# Substitutions in an antibody Fv directed at a herpesvirus Sushi domain

The target is a Sushi domain of the complement control protein from human herpesvirus 8 type P.

Target sequence (residues cited without a prefix): KSCPNPGEIQNGKVIFHGGQDALKYGANISYVCNEGYFLVGREYVRYCMIGASGQMAWSSSPPFCEK

Starting Fv (heavy chain H: and light chain L:, each numbered sequentially): VH: EVQLVESGGGLVQPGGSLRLSCAASGFTVKDYNMNWVRQAPGKGLEWVGEIFEKLAGGTTHYAESVKGRFTISRDDSKNSLYLQMNSLKTEDTAVYYCARLVKIEKEPGTFKFAFDPWGQGTTVTVSS VL: DIVMTQTPLSLSVTPGQPASISCKSSQSLVSSSGKNYLNWVLQKPGQSPQRLIYEASTRFSGVPDRFSGSGSGTDFTLKISRVEAEDVGVYYCMQLYRPVTFGQGTKLEIK

Folding the sequences together gives this model.
Amino acid sequence: KSCPNPGEIQNGKVIFHGGQDALKYGANISYVCNEGYFLVGREYVRYCMIGASGQMAWSSSPPFCEK
Amino acid sequence: EVQLVESGGGLVQPGGSLRLSCAASGFTVKDYNMNWVRQAPGKGLEWVGEIFEKLAGGTTHYAESVKGRFTISRDDSKNSLYLQMNSLKTEDTAVYYCARLVKIEKEPGTFKFAFDPWGQGTTVTVSS
Amino acid sequence: DIVMTQTPLSLSVTPGQPASISCKSSQSLVSSSGKNYLNWVLQKPGQSPQRLIYEASTRFSGVPDRFSGSGSGTDFTLKISRVEAEDVGVYYCMQLYRPVTFGQGTKLEIK
């Protein structure tokens, strides 16, 4: 079972951890903003977990990058 | 018990350099966003900068007042955070604190954020 | 940078009486998911800052229930229902939605 593709972050990048297991239960992803941008919100790490519906989902909402 | 202890403060002339250390116990520094905050004599708190945890790229960000002069780093083998201060000005005179950004999970998948713990502080005096 | 404005900057309170501190931010601190990135910290005389309240209204473990926080968006309030001698110090609001900034601090003293 896997989480959906987390998508991209404008003016930044998503870092996947765990290689082949990057989208499996218990995996995490990190957000890094491009130089000159700062992160809005503090969810710079999100975890692949089981949501209330029983489906795999990333924790929280993604942050965004602002100049 | 989690704890942060700063050291390396002292008296430095304007234009000089100084390196502050922040030793952590009870947790692993590389796993957290770590911060420096300073307090000039008789004044309020001023954020200095941060270093993101290793898995989030380990990037640094700085307050405009210190950008280009101060550098935050960490040493995983010593479980320590550092603040390298160059081109010091009298305005940099302050007590310097390190602080850990913690993630607080009261409900599954929902995180709140705060500084905990704070260190005891180390005093930097920039004076002729 | 987000400017954090505290009022008053100084309070002198008779023991047992209430205290109220206002914190206003130059930009909203609430995310689209309704999360407020506003914390309160207390610095007692001669000590380093210590945690008090997170997400505008939630007390840290060990913080007495006479402390309460409220507000959302740009307007936040910290209240102490009955001030005690141990409550003296400087209270700071701080935001961490964007790069961290603090209010100027509110010094609480006992009359």

All structures and outcomes below are computational predictions, not experimental measurements.

## 1. L:P99G

In the starting design, which is the first template, L:P99 of CDR-L3 rests against F38. With glycine here, the binder likely ranks alongside the template, which is retained. The F38 contact gives way to a backbone hydrogen bond with R42, and the two changes may offset each other.

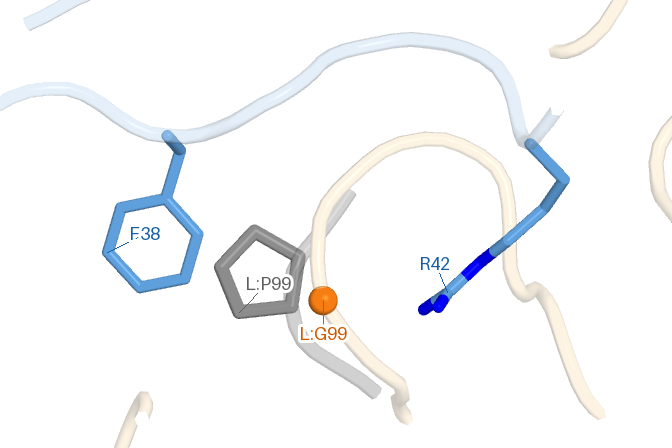
L:P99G beside F38 and R42, with the old side chain in gray, the new residue in orange and target residues in blue. The close-ups each come from a single predicted structure, whose polar contacts are dashed; the text counts only contacts that most of the models share.

## 2. H:F52I

H:F52 in CDR-H2 lies against L39 and Y44. The isoleucine variant is predicted to bind about as strongly as the template and is not adopted. Isoleucine keeps only the Y44 contact, and neighboring H:E53 leaves Y44 for V45. New contacts elsewhere, including H:L101 with R42, may compensate.

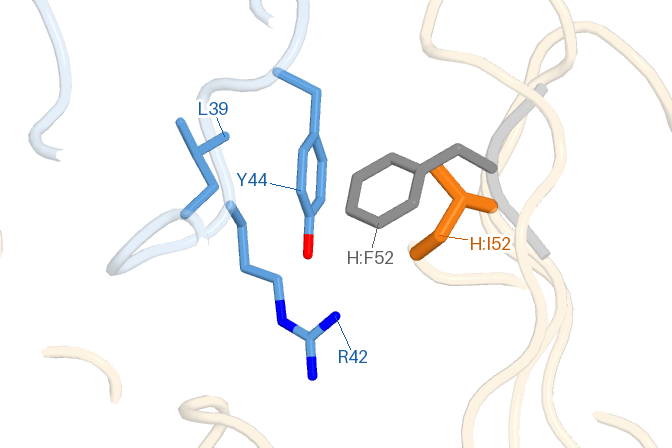
H:F52I with target residues L39, R42 and Y44.

## 3. L:Y97E

L:Y97 in CDR-L3 covers V40 and G41 and shares a main-chain hydrogen bond with G41. Calculations indicate that glutamate disfavors complex formation, so the template stands. L:E97 only grazes V40 and R42, and the hydrogen bond is lost. A charged side chain probably suits this nonpolar patch poorly.

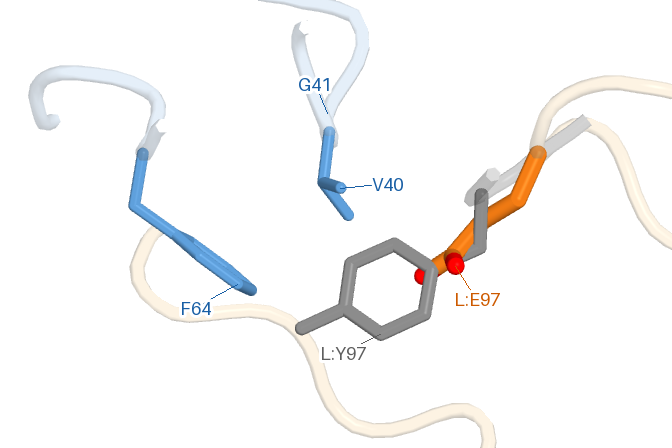
L:Y97E with target residues V40, G41 and F64.

## 4. L:V100Y

L:V100 in CDR-L3 makes only marginal contact with R42. Tyrosine is predicted to be strongly destabilizing for binding relative to the template and is rejected. The complex cannot be modelled reliably, so contacts offer no explanation, although the ring may simply lack room.

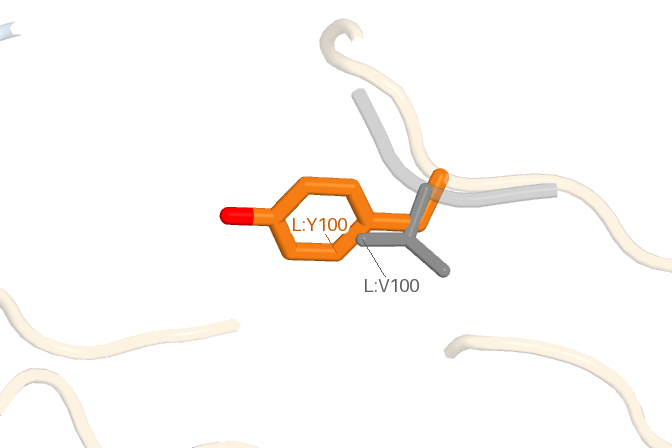
L:V100Y, with the old binder superimposed on the new pose and no target residue near enough to draw.

## 5. H:G109F

H:G109 in CDR-H3 hydrogen-bonds to S60 through its backbone. Phenylalanine is predicted to enhance binding, and this variant becomes the template. The ring settles against Y47 and M49, while the S60 bonds and the bond from H:K103 to Y47 disappear. Burying hydrophobic surface apparently outweighs these polar losses.

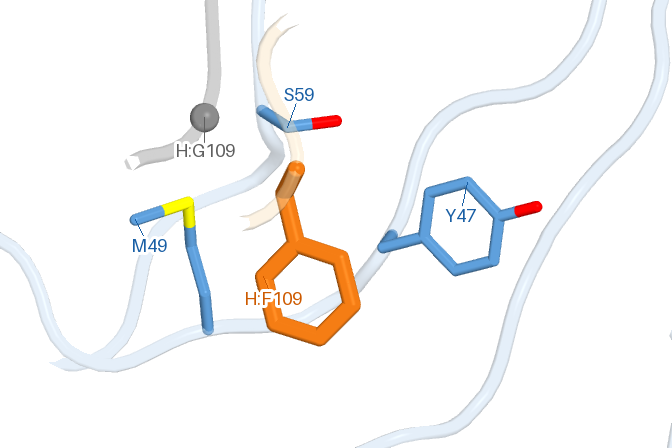
H:G109F with target residues Y47, M49 and S59.

## 6. H:F111Y

H:F111, also in CDR-H3, leans on Y47. With tyrosine here, the binder likely ranks below the template, so phenylalanine stays. The ring still meets Y47, but H:L55 loses H17 and S30, and L:R98 loses its backbone bond to R42. Other contacts form, leaving the cause uncertain; partly burying the added hydroxyl may be costly.

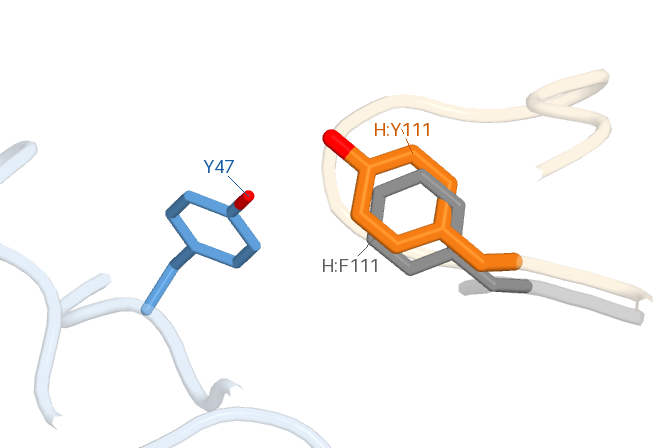
H:F111Y with target residue Y47.

## 7. H:G57L

H:G57 in CDR-H2 scarcely reaches V32. The leucine variant is predicted to bind more strongly than the template and replaces it. Leucine engages the strand residues I15 and V32 with no contact changes elsewhere, suggesting that it covers a previously unused hydrophobic patch.

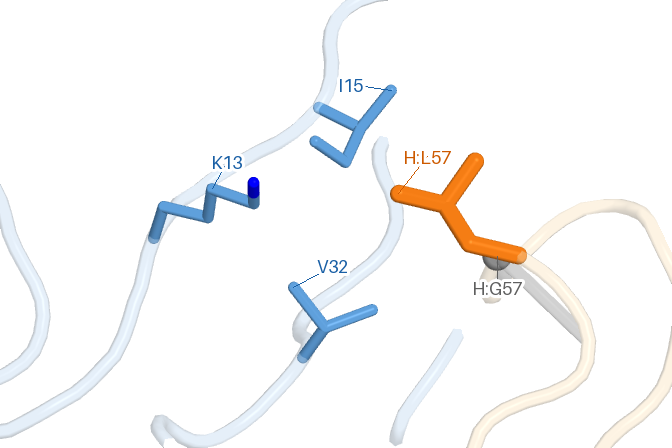
H:G57L with target residues K13, I15 and V32.

## 8. H:Y32D, H:P108L and L:P99G

H:Y32 in CDR-H1 has no consistent target contact, H:P108 in CDR-H3 brushes M49, and L:P99 now both touches F38 and bonds to R42 through its backbone. Calculations indicate that the three substitutions together favor complex formation, and all enter the template.

H:D32 remains unengaged, H:L108 skims Y25 and M49, and L:G99 keeps only the R42 bond. Framework residue H:W47 takes up F38, H:H61 bonds to the L39 backbone, and H:L101 meets R42, while H:F113 loses E43. The interface may seat more closely, but no single substitution can be credited; L:P99G alone is predicted to be neutral in the starting design.

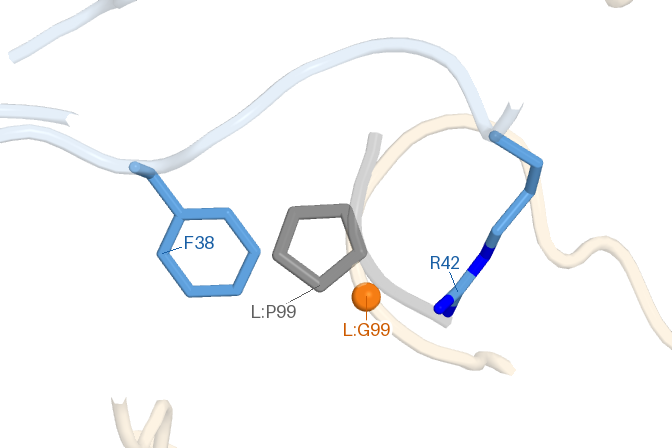
L:P99G with target residues F38 and R42.

## 9. H:F52T

H:F52 still spans L39 and Y44. Threonine is predicted to be destabilizing for binding, and the template is kept. Like isoleucine, it retains Y44 while the L39 contact and the hold of H:E53 on Y44 are lost; here H:W47 also leaves F38. The smaller, more polar threonine may replace the ring less well than isoleucine, although the two are assessed in different templates.

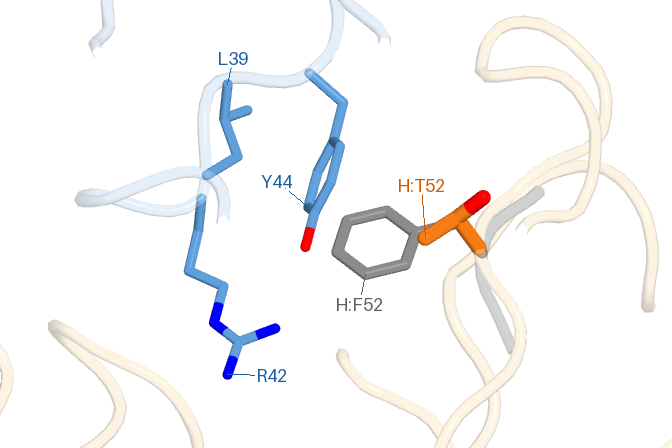
H:F52T with target residues L39, R42 and Y44.

## 10. L:S33Y

L:S33 in CDR-L1 hydrogen-bonds to E43. Tyrosine is predicted to leave binding essentially unchanged and is not carried forward. It gives up E43, lies along S60 and S61, and bonds to the S60 backbone, apparently an even exchange.

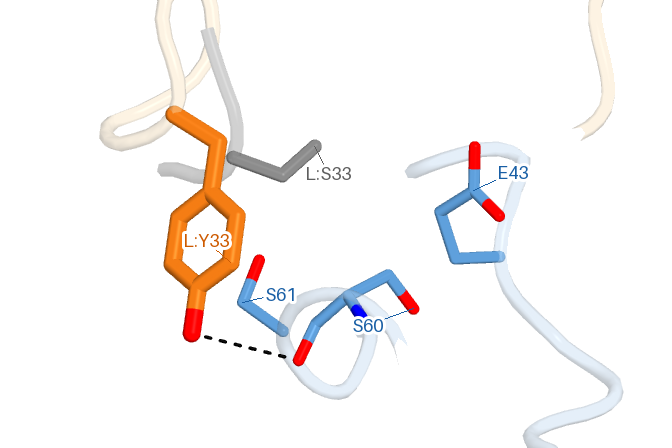
L:S33Y with target residues E43, S60 and S61.

## 11. L:Y97W

L:Y97 sits over V40 and G41, with its backbone bonded to G41. With tryptophan here, the binder likely ranks level with the template, which keeps tyrosine. Tryptophan preserves these interactions and also reaches F64. Set against the glutamate result, this suggests that an aromatic face is useful but extra ring area adds little.

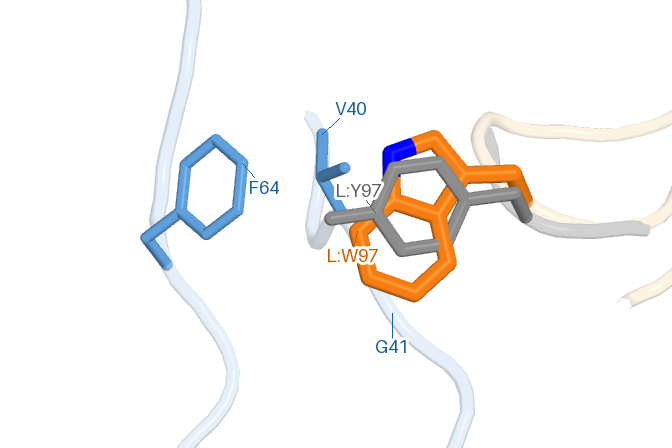
L:Y97W with target residues V40, G41 and F64.

## 12. H:A56V

H:A56 in CDR-H2 sets its methyl group against Y44. The valine variant is predicted to bind less strongly than the template and is dropped. Valine keeps Y44 and adds V32, but H:W47 loses F38. A branched side chain may crowd this site enough to shift the binder.

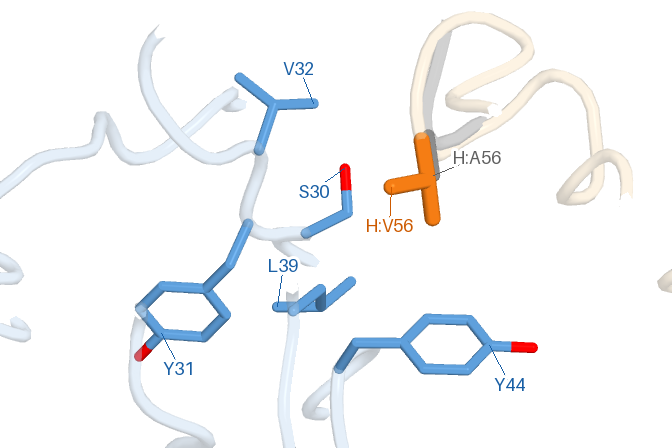
H:A56V with target residues S30, Y31, V32, L39 and Y44.

## 13. H:A56F, H:L57G and H:F113Y

H:A56 touches Y44, H:L57 covers I15 and V32, and H:F113 in CDR-H3 lies against R42 and Y44. Calculations indicate that the combination strongly disfavors complex formation, so the template is unchanged.

H:F56 leaves Y44 for H17, S30 and V45, and H:G57 retains only a trace of contact with V32. H:Y113 loses Y44 but stays against R42 and bonds to its backbone. Elsewhere, H:N33 loses its hydrogen bond to Y44. Reversing the favorable H:G57L probably contributes, as may bulk at position H:56, but this variant cannot separate the effects.

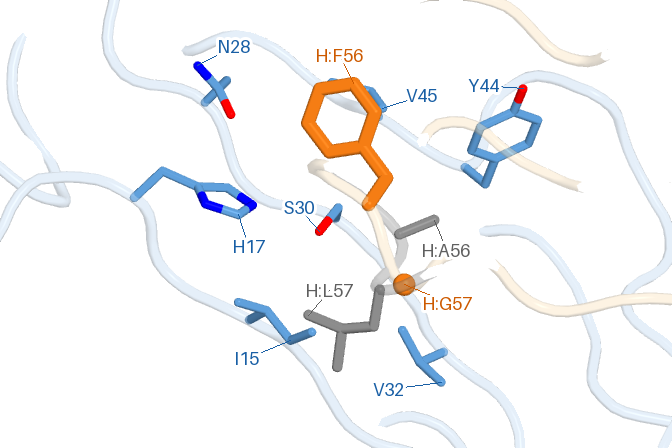
H:A56F and H:L57G with target residues including I15, H17, S30, V32, Y44 and V45.

## 14. H:F113Y

Here H:F113, which contacts R42 and Y44, is substituted alone. Tyrosine is predicted to be neutral for binding, and the template is retained. It again keeps R42 and trades Y44 for a bond to the R42 backbone. The large loss in variant 13 therefore probably stems from the CDR-H2 substitutions.

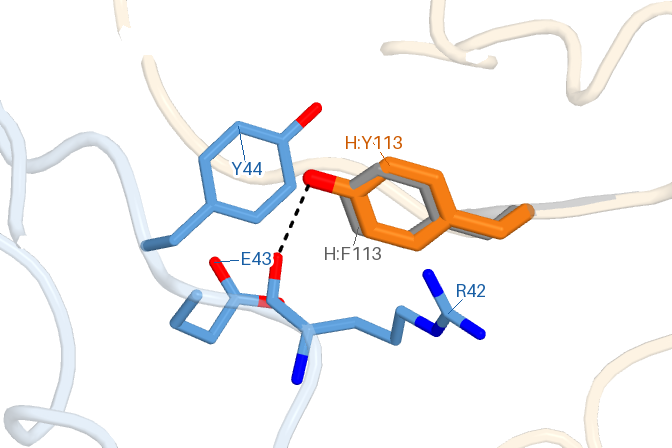
H:F113Y with target residues R42, E43 and Y44.

## 15. H:L101W

H:L101 in CDR-H3 flanks R42. Tryptophan is predicted to reduce binding sharply relative to the template and is rejected. It still touches R42, but H:F113 no longer does, and H:H61 loses its bond to the L39 backbone. The large indole probably disturbs the close fit around the arginine.

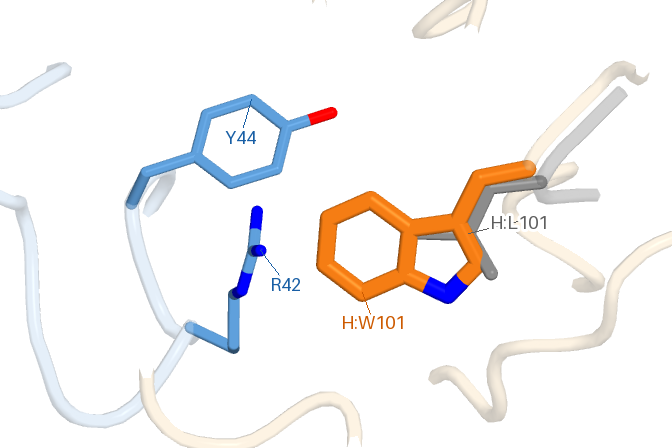
H:L101W with target residues R42 and Y44.

## Final design and target preferences

The best design is variant 8, which is predicted to bind far better than the starting Fv. It carries H:Y32D, H:G57L, H:P108L, H:G109F and L:P99G.

Final sequence: VH: EVQLVESGGGLVQPGGSLRLSCAASGFTVKDDNMNWVRQAPGKGLEWVGEIFEKLALGTTHYAESVKGRFTISRDDSKNSLYLQMNSLKTEDTAVYYCARLVKIEKELFTFKFAFDPWGQGTTVTVSS VL: DIVMTQTPLSLSVTPGQPASISCKSSQSLVSSSGKNYLNWVLQKPGQSPQRLIYEASTRFSGVPDRFSGSGSGTDFTLKISRVEAEDVGVYYCMQLYRGVTFGQGTKLEIK

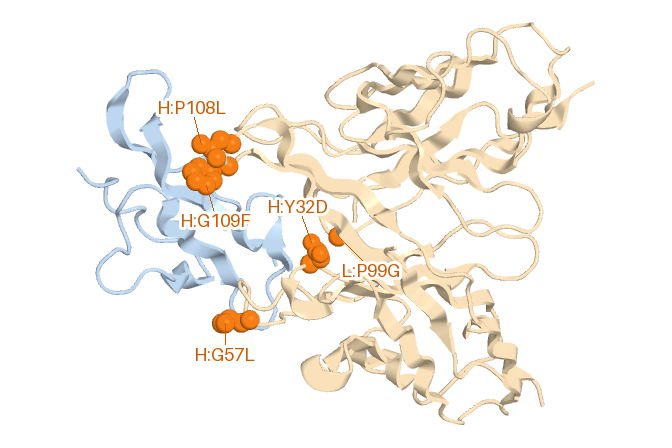
The final complex, with the target in pale blue, the binder in pale orange and side chains that differ from the start as orange spheres.

The confidently modelled interface centers on the target loop from G41 to Y44. R42 forms a salt bridge with H:E50, bonds to the backbones of L:L96 and L:G99, and is flanked by H:L101, H:F113 and L:Y37. Y44 hydrogen-bonds with H:N33 and H:E53 and rests against H:F52 and H:A56. The basic residues L:K35 and L:R98 pair with E43 and E66, respectively.

Around this core, the predictions favor hydrophobic coverage: leucine at H:57 for I15 and V32, phenylalanine at H:109 for Y47 and M49, and an aromatic residue at L:97 for V40 and G41. They also favor a sizeable nonpolar residue at H:52 and phenylalanine over tyrosine at H:111, whereas H:113 accepts either. They disfavor glutamate at L:97, threonine at H:52, and added bulk at H:56, H:101 or L:100, where space near Y44 and R42 appears limited.